Designing an antibody Fv against a DUF3806 domain-containing protein

How does an antibody grip a surface that is both acidic and greasy? This site on the DUF3806 domain-containing protein of Serinibacter arcticus is mostly helical, with aspartates, glutamates and a few arginines set among hydrophobic side chains. Burying a charge costs hydration that a partner must repay, while covering a hydrophobic patch requires a matching shape.

Target sequence: MPHISPLTDDVVGEILSVAPDGYARLGLIPEADPEEVLRAVEDVLHLHRRGGDELDRQDLITLGVVVGDVFVRNLGWEWANLTYPDGATAFAVLDETHAVGNQPMNWVYDIAGNANREIALVLGYNLVARGEWPPAQPGDALMLH

Starting Fv: VH: QVQLVQSGGGLVKPGGSLRLSCAASGFSLILNFYSWIRQAPGKGLEWVSDIIEFNQSIEYADFVKGRLTISRDNVKNSMYLHMNSLRVEDTAVYYCARHGQHKMVWGQGTLVTVSA VL: EIVMTQSPGTLSLSPGETATLSCRASQMVKSKSFAWYQQRRGQAPRLLIYGASTRATDTPDRFRGSGSGTDFILTISRLEPEDFAVYYCQYNFSSPWTFGQGTKLEIK

In silico complex, binder last:
């Protein structure tokens, strides 16, 4: 299981500076309906995989930040840093008990780079919004995607 | 303001090893990606490697394959280039650089000299 | 892989003149990921123009970037002594990073 630690103030500051750019890119505001936001991200990813308006690394970071922000703003989830036994690290958004989460930048990056990866941001959000996830204990940080 | 401060470098014999350091201030290395770029004396700029922090994806140029590796210290907000099996043709100034949304920040450069 | 080709290799001019530097990409590139760098002797490169035409912080207004697709131009009006340096174009959309080979702007 990963070690969970809070983000540094510098990383929080970067997320706060990047998220507005992401919503603006989608033609939306942070207060928009979460399904509308996530569907807009899905649409951009579909276009990218079809060879239209390819996304660069910064685009993918920005979209990942928006995805994470949707979980934070609408479900009360929180950003955290995960450190795995092999030393690998990842940014995640976790539910309030730290039982489950996702890694939004990795999620978006994997979708963009793998034509076989299902684009299911809206579905994934709606499931956890209803409290539907595999058995997990507080602190497990089980990654759902 | 964003700054990258480099250290390390120096004179080493062929087959030797060195570690270059790149310390960041005024921002976190975690959300961005960084590059190492080198410049041999009198030559142009040559990409060496990239690291994307959020997924730890690392790419290297073919000419350094297996000899150079990147590592990271999140506590010190620093990136390192570990250089092994150095050759005379690795002699260059090595720059670290951070990719920003509206600008790119360069370190001041570190000279590595590989000579018998 | 995208190759960036700069011309001329060397440009000899006097202060007060206008320099025109060209960079051609081997295929269509996204302007948002196209940049120009200046490197004065003994210094690190510094960003001049990003997004093909937008001046970076502290770039004087005599530097102007233009072009799109495969053809990009850096124009430097009213050359000053500190402008005599090497200039690189760069495309940074994805790895590997590709730099042009450089244009040296030298005093006549």
């Amino acid at each position: 299981m990963p070690h969970i630690s809070p983000l540094t103030d510098d990383v929080v500051g970067e997320i706060l500076s990047v998220a507005p750019d992401g919503y603006a890119r989608l033609g939306l505001i942070p207060e928009a309906d979460p399904e509308e936001v996530l569907r807009a991200v899905e649409d951009v990813l579909h276009l990218h995989r079809r060879g239209g308006d390819e996304l660069d690394r910064q685009d993918l970071i920005t979209l990942g930040v928006v995805v994470g922000d949707v979980f934070v703003r609408n479900l009360g989830w929180e950003w955290a840093n995960l450190t795995y036994p092999d030393g690998a690290t990842a940014f995640a958004v976790l539910d309030e008990t730290h039982a489950v989460g996702n890694q939004p930048m990795n999620w978006v990056y994997d979708i963009a780079g793998n034509a076989n990866r299902e684009i299911a941001l809206v579905l994934g959000y709606n499931l956890v919004a209803r409290g539907e996830w595999p058995p997990a204990q507080p602190g497990d940080a089980l990654m759902l995607h | 303001q964003v700054q990258l401060v480099q250290s390390g470098g120096g004179l080493v014999k062929p087959g030797g090893s060195l570690r270059l350091s790149c310390a960041a201030s005024g921002f976190s290395l975690i959300l961005n990606f960084y590059s190492w770029i080198r410049q041999a004396p009198g030559k142009g700029l040559e990409w060496v490697s990239d690291i994307i922090e959020f997924n730890q994806s690392i790419e290297y140029a073919d000419f350094v394959k297996g000899r150079l590796t990147i590592s990271r210290d999140n506590v010190k907000n620093s990136m390192y280039l570990h250089m092994n099996s150095l050759r005379v043709e690795d002699t260059a100034v090595y720059y670290c650089a951070r990719h920003g949304q509206h600008k790119m920040v360069w370190g001041q450069g570190t000279l590595v000299t590989v000579s018998a | 892989e995208i190759v960036m080709t700069q011309s001329p290799g060397t440009l000899s001019l006097s202060p007060g003149e206008t320099a025109t530097l060209s960079c051609r990409a081997s295929q269509m590139v996204k302007s948002k990921s196209f940049a120009w760098y200046q490197q004065r002797r003994g210094q690190a490169p510094r960003l001049l123009i990003y997004g093909a035409s937008t001046r970076a912080t502290d770039t004087p207004d005599r530097f102007r970037g233009s072009g799109s697709g495969t053809d990009f131009i850096l124009t430097i009006s009213r050359l000053e002594p500190e402008d005599f340096a090497v200039y690189y174009c760069q495309y940074n959309f994805s790895s590997p990073w590709t730099f042009g080979q450089g244009t040296k702007l030298e005093i006549k």

The prefixes H: and L: mark the binder's heavy and light chains, each numbered sequentially, and unprefixed residues belong to the target. All structures and outcomes here come from computation, with nothing measured by experiment. Each mutant is built on the running best, initially the starting Fv, and compared with it.

1. H:G100R changes a CDR-H3 glycine that has no steady target contact. All told, the variant is predicted to bind much more strongly. H:Arg100 forms a salt bridge with Glu14, replacing the one from H:Arg98, while H:Leu29 and the backbone of H:Ile30 also engage Glu14. The gain probably reflects this broader hold on an acidic helix. The mutation is carried forward.

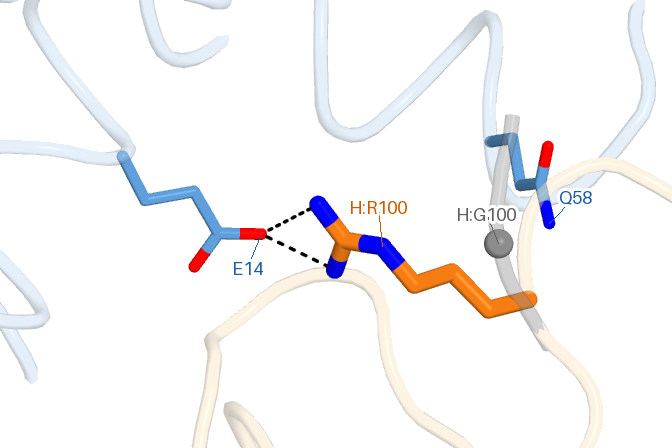
H:G100R beside Glu14 and Gln58, with the old side chain gray, the new one orange and target residues blue. Dashes in these pictures mark polar contacts in a single prediction; the description keeps to bonds found in a majority of the models.

2. H:F33W/L:F93W enlarges two aromatics: H:Phe33 grazes Arg57 and Gln58, and L:Phe93 rests on Glu54, Leu55 and Asp56. Introduced into the running best, the pair produces a large predicted loss in binding. Each tryptophan packs against the residues its phenylalanine touched, and L:Trp93 adds His48, but the salt bridge from L:Lys32 to Asp56 goes. Crowding is plausible, though neither mutation can be blamed individually.

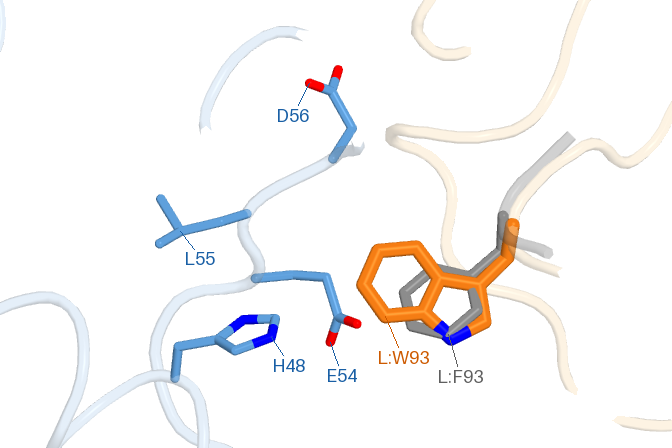
L:F93W with His48, Glu54, Leu55 and Asp56, the old binder laid onto the new pose.

3. L:S33F replaces a CDR-L1 serine in faint contact with Asp56. In simulations of the complex, the variant is predicted to bind far less favorably than the running best. The ring packs on Asp56, and H:Leu29 and H:Ile30 lose packing on Asp10 and Glu14 respectively. Covering a carboxylate with a nonpolar ring likely costs hydration without supplying a partner.

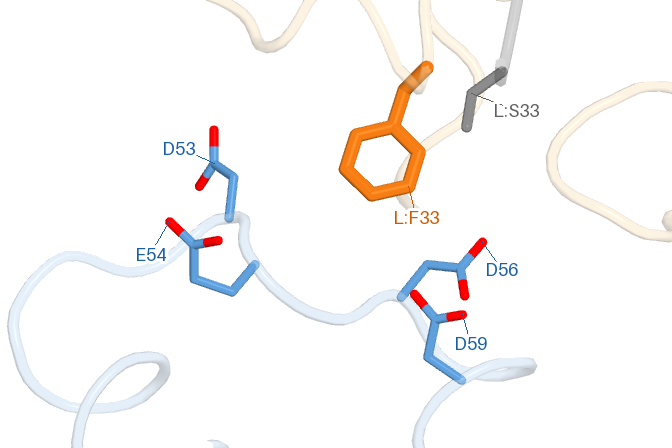
L:S33F near Asp53, Glu54, Asp56 and Asp59.

4. H:H99Q alters a CDR-H3 histidine without a steady target contact. This mutation is predicted to disfavor binding. The glutamine only brushes Gln58, and although H:Phe33 packs more closely, salt bridges from H:Glu59 to Arg57 and from L:Lys32 to Asp56 disappear. The histidine may help shape the loop.

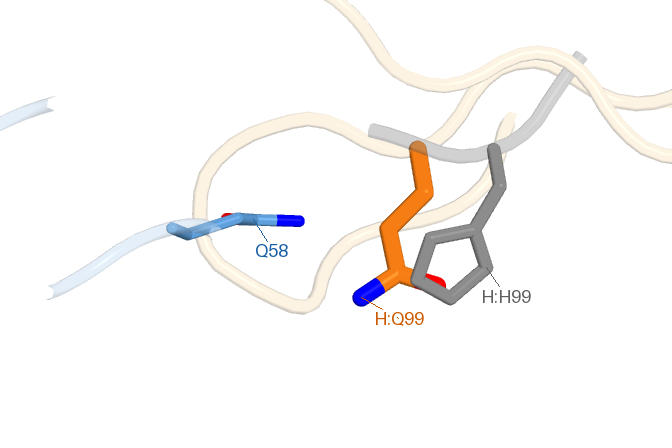
H:H99Q beside Gln58.

5. H:L29F/H:N55F places rings in CDR-H1, where H:Leu29 lies against Asp10 and Glu14, and in CDR-H2, where H:Asn55 just reaches Asn106 and Tyr109. All told, the variant is expected to bind much more weakly. No reliable binding arrangement emerges, so contacts cannot explain the loss or divide it between the mutations.

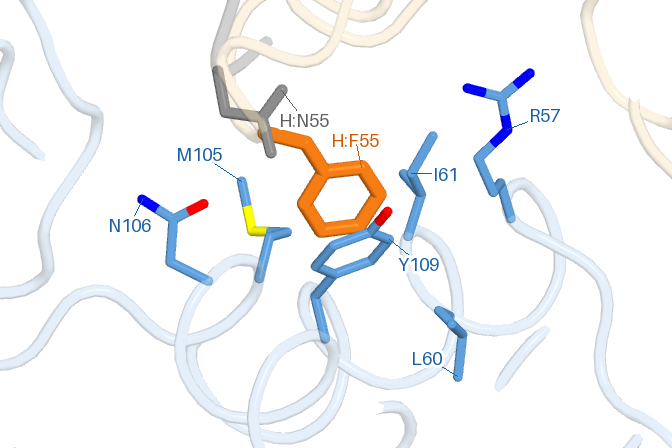
H:N55F with Arg57, Leu60, Ile61, Met105, Asn106 and Tyr109.

6. H:L29K/L:F93I changes the leucine against Asp10 and Glu14 and the phenylalanine against Glu54, Leu55 and Asp56. Introduced into the running best, the pair produces essentially no net change in predicted binding. The lysine packs on Glu14 without forming a salt bridge, and the isoleucine keeps Glu54 and Asp56. Both positions may be tolerant, or their effects may cancel. The running best stands.

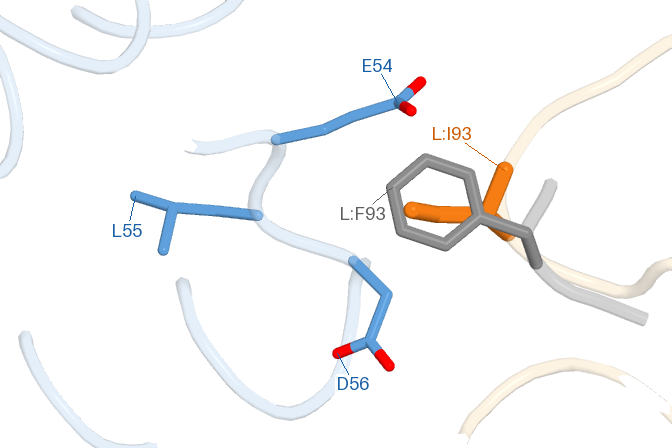
L:F93I beside Glu54, Leu55 and Asp56.

7. H:F33S removes the CDR-H1 ring that skims Arg57 and Gln58. In simulations, the variant is predicted to bind more favorably than the running best. H:Ser33 hydrogen-bonds to Arg57, while H:Glu59 gives up its salt bridge to that residue. A small hydroxyl seems to suit the arginine better than a loosely packed ring. This mutation is kept.

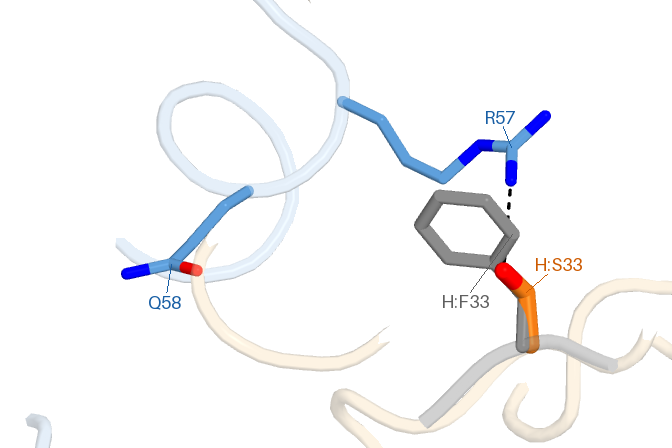
H:F33S beside Arg57 and Gln58.

8. H:Q101G strips the side chain from a CDR-H3 residue with a backbone hydrogen bond to Gln58. The mutation strongly disfavors predicted binding. The model finds no dependable placement for the complex. Glycine retains the backbone atoms, but its flexibility may unsettle the loop that positions them and the neighboring H:Arg100.

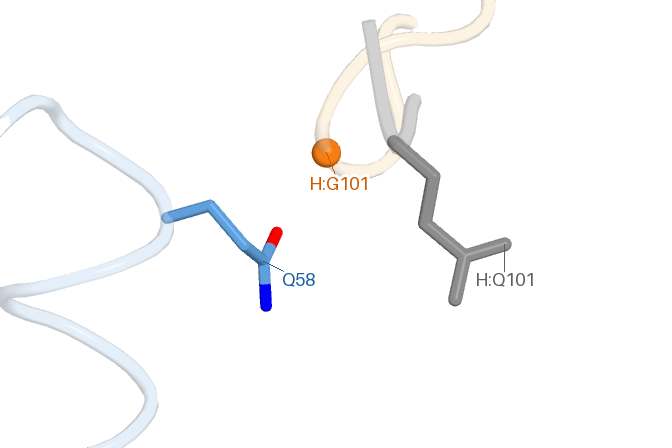
H:Q101G beside Gln58.

9. H:N55W replaces an asparagine that now hydrogen-bonds to Asn106. All told, the variant is predicted to bind much more weakly. The tryptophan packs on Arg57, Ile61, Met105 and Tyr109, but the binder shifts, and CDR-H1 loses packing on Asp10 and a backbone hydrogen bond to Glu14. The ring apparently makes room for itself at the expense of other contacts, which may also bear on the phenylalanine in mutant 5.

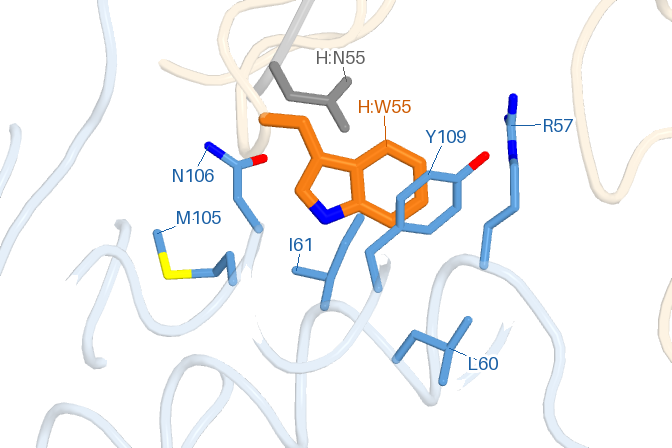
H:N55W among Arg57, Leu60, Ile61, Met105, Asn106 and Tyr109.

10. L:S33R puts a positive charge in place of the serine at the edge of Asp56. Introduced into the running best, it produces a large loss in computed binding. No trustworthy structure results, so there are no new contacts to read. Since phenylalanine also fares badly here, limited space may matter more than charge complementarity.

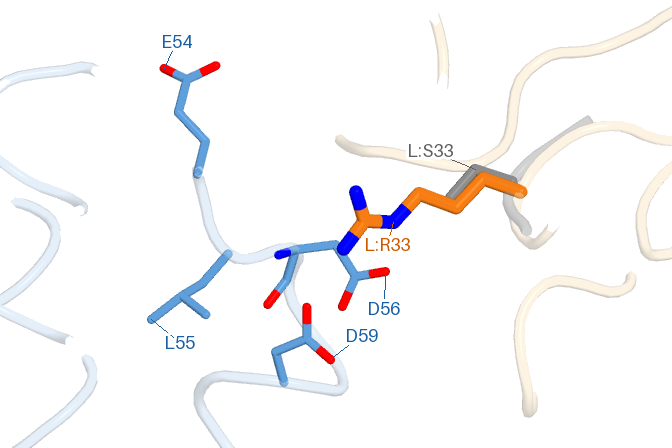
L:S33R with Glu54, Leu55, Asp56 and Asp59, the variant laid onto the earlier design's pose.

11. H:F27E/H:E59L changes a CDR-H1 ring that lies on Asp10 and a CDR-H2 glutamate now without steady contact. In simulations, the variant is expected to bind far less favorably. H:Glu27 makes no lasting contact, H:Leu59 scarcely reaches Arg57, and H:Leu29 and H:Ile30 lose contacts with the acidic helix. Repulsion from Asp10 or lost support for CDR-H1 could be responsible, but the two mutations are not separated.

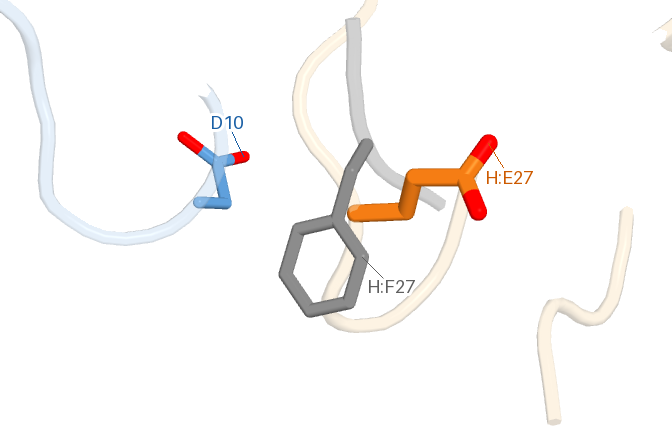
H:F27E near Asp10.

12. H:S28H/H:I52F changes a serine that brushes Val11 and a CDR-H2 isoleucine packed on Arg57 and Tyr109. Together these mutations are predicted to favor binding. H:His28 only grazes Asp10 and Val11, whereas H:Phe52 packs on Arg57, Gln58 and Ile61, and H:His99 gains a backbone hydrogen bond to Gln58. The ring may fill this part of the site better, though the credit belongs to the pair. Both are carried forward.

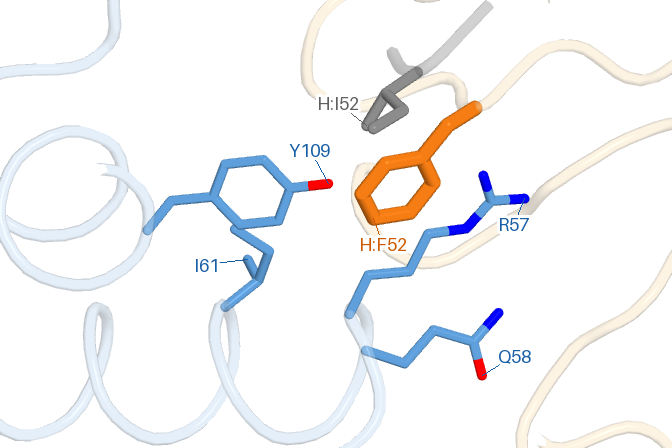
H:I52F with Arg57, Gln58, Ile61 and Tyr109.

13. H:F54L shrinks the CDR-H2 side chain seated on Ile61, Met105 and Asn106. All told, the variant is expected to bind much more weakly. Leucine keeps Ile61 and Met105 and exchanges Asn106 for Tyr109, while H:Ile30 loses Met105 and its backbone hydrogen bond to Glu14. Hydrophobicity alone seems insufficient, and the broad ring may also brace CDR-H1.

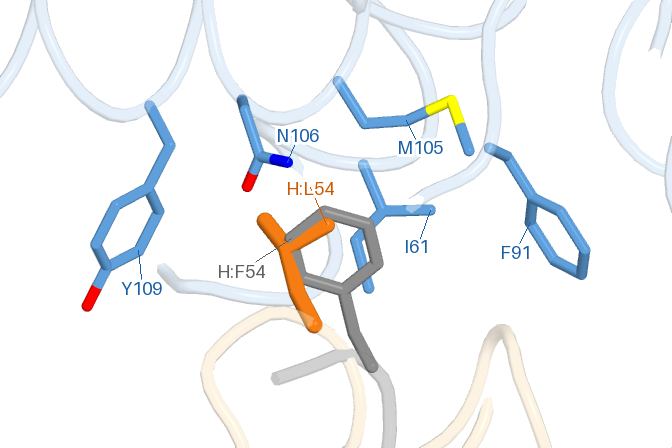
H:F54L among Ile61, Phe91, Met105, Asn106 and Tyr109.

14. H:F52L replaces the ring against Arg57, Gln58 and Ile61. Introduced into the running best, it produces a large predicted loss in binding. Leucine retains only Arg57, and the backbone hydrogen bonds from H:Leu31 and H:His99 to Gln58 vanish. The earlier isoleucine also lacked packing on Gln58 and Ile61, suggesting that it takes a ring to span all three residues.

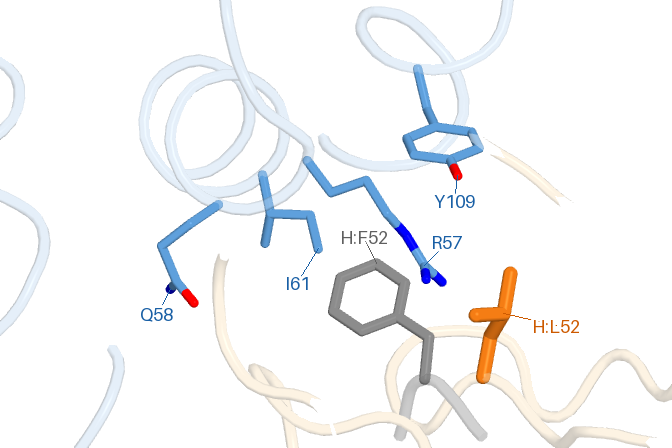
H:F52L with Arg57, Gln58, Ile61 and Tyr109.

15. H:I30V/L:S33F shortens an isoleucine that packs on Glu14, Phe91 and Met105 and has a backbone hydrogen bond to Glu14, and enlarges a serine now without steady contact. In simulations, the variant is predicted to bind far less favorably. The valine picks up Val11 but loses Met105 and the hydrogen bond, while L:Phe33 lies against Glu54 and Asp56. Mutant 3 makes the ring a suspect, though the valine may contribute.

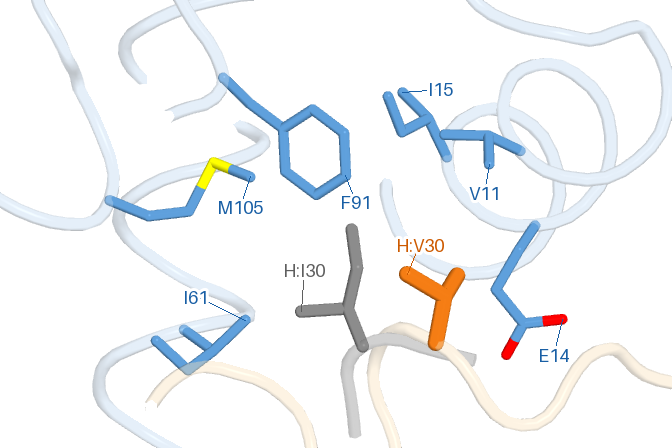
H:I30V among Val11, Glu14, Ile15, Ile61, Phe91 and Met105.

16. H:I30V/H:S57D combines the same shortening of the isoleucine on Glu14, Phe91 and Met105 with a change to a CDR-H2 serine lacking steady contact. The pair disfavors predicted binding. H:Asp57 merely grazes the target's Arg57. The valine again misses Met105, and H:Leu31 again loses Val18 and its backbone hydrogen bond to Glu14. The recurrence suggests that isoleucine helps seat CDR-H1, although valine is never tested alone.

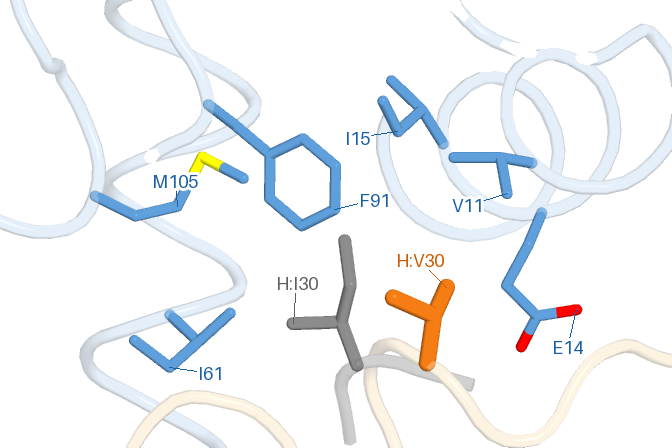
H:I30V in the H:I30V/H:S57D mutant, with Val11, Glu14, Ile15, Ile61, Phe91 and Met105.

The best design overall is mutant 12, which carries H:S28H/H:F33S/H:I52F/H:G100R. Its interface is modelled with confidence, and it is predicted to bind far more strongly than the starting Fv.

Final Fv: VH: QVQLVQSGGGLVKPGGSLRLSCAASGFHLILNSYSWIRQAPGKGLEWVSDIFEFNQSIEYADFVKGRLTISRDNVKNSMYLHMNSLRVEDTAVYYCARHRQHKMVWGQGTLVTVSA VL: EIVMTQSPGTLSLSPGETATLSCRASQMVKSKSFAWYQQRRGQAPRLLIYGASTRATDTPDRFRGSGSGTDFILTISRLEPEDFAVYYCQYNFSSPWTFGQGTKLEIK

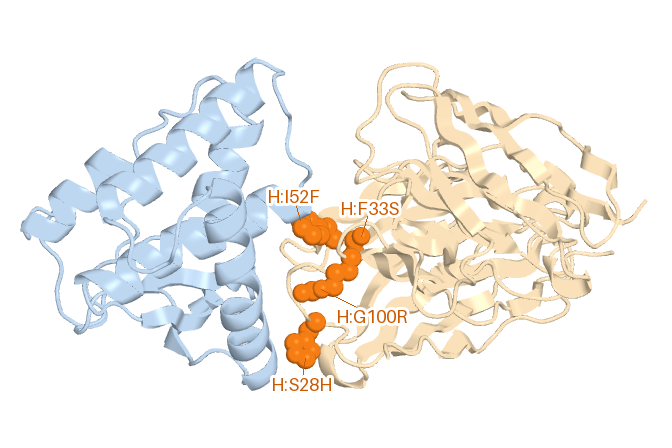
The final complex, with the target pale blue, the binder pale orange and the side chains that differ from the start as orange spheres.

What does this target want from a binder? The predictions favor a hold on Glu14 from two loops, through an arginine at H:100 and the backbones of H:Ile30 and H:Leu31. Around Arg57 they favor a small hydrogen-bonding side chain at H:33, alongside the salt bridge from H:Asp50. They prefer phenylalanine to leucine at both H:52 and H:54, covering the surface from Arg57 and Gln58 across Ile61 to Met105, and more tentatively prefer isoleucine to valine at H:30. H:His99 and H:Gln101, whose backbones bond to Gln58, are best retained. In the light chain, L:Lys30 and L:Lys32 pair with Asp53 and Asp59, and L:Phe93 covers the loop between them, although these lysines are never varied.

The predictions argue against bulk at L:33, whether aromatic or positive, large rings at H:55, and glycine at H:101. On this surface, extra contact appears to help only when it leaves the neighboring loops seated.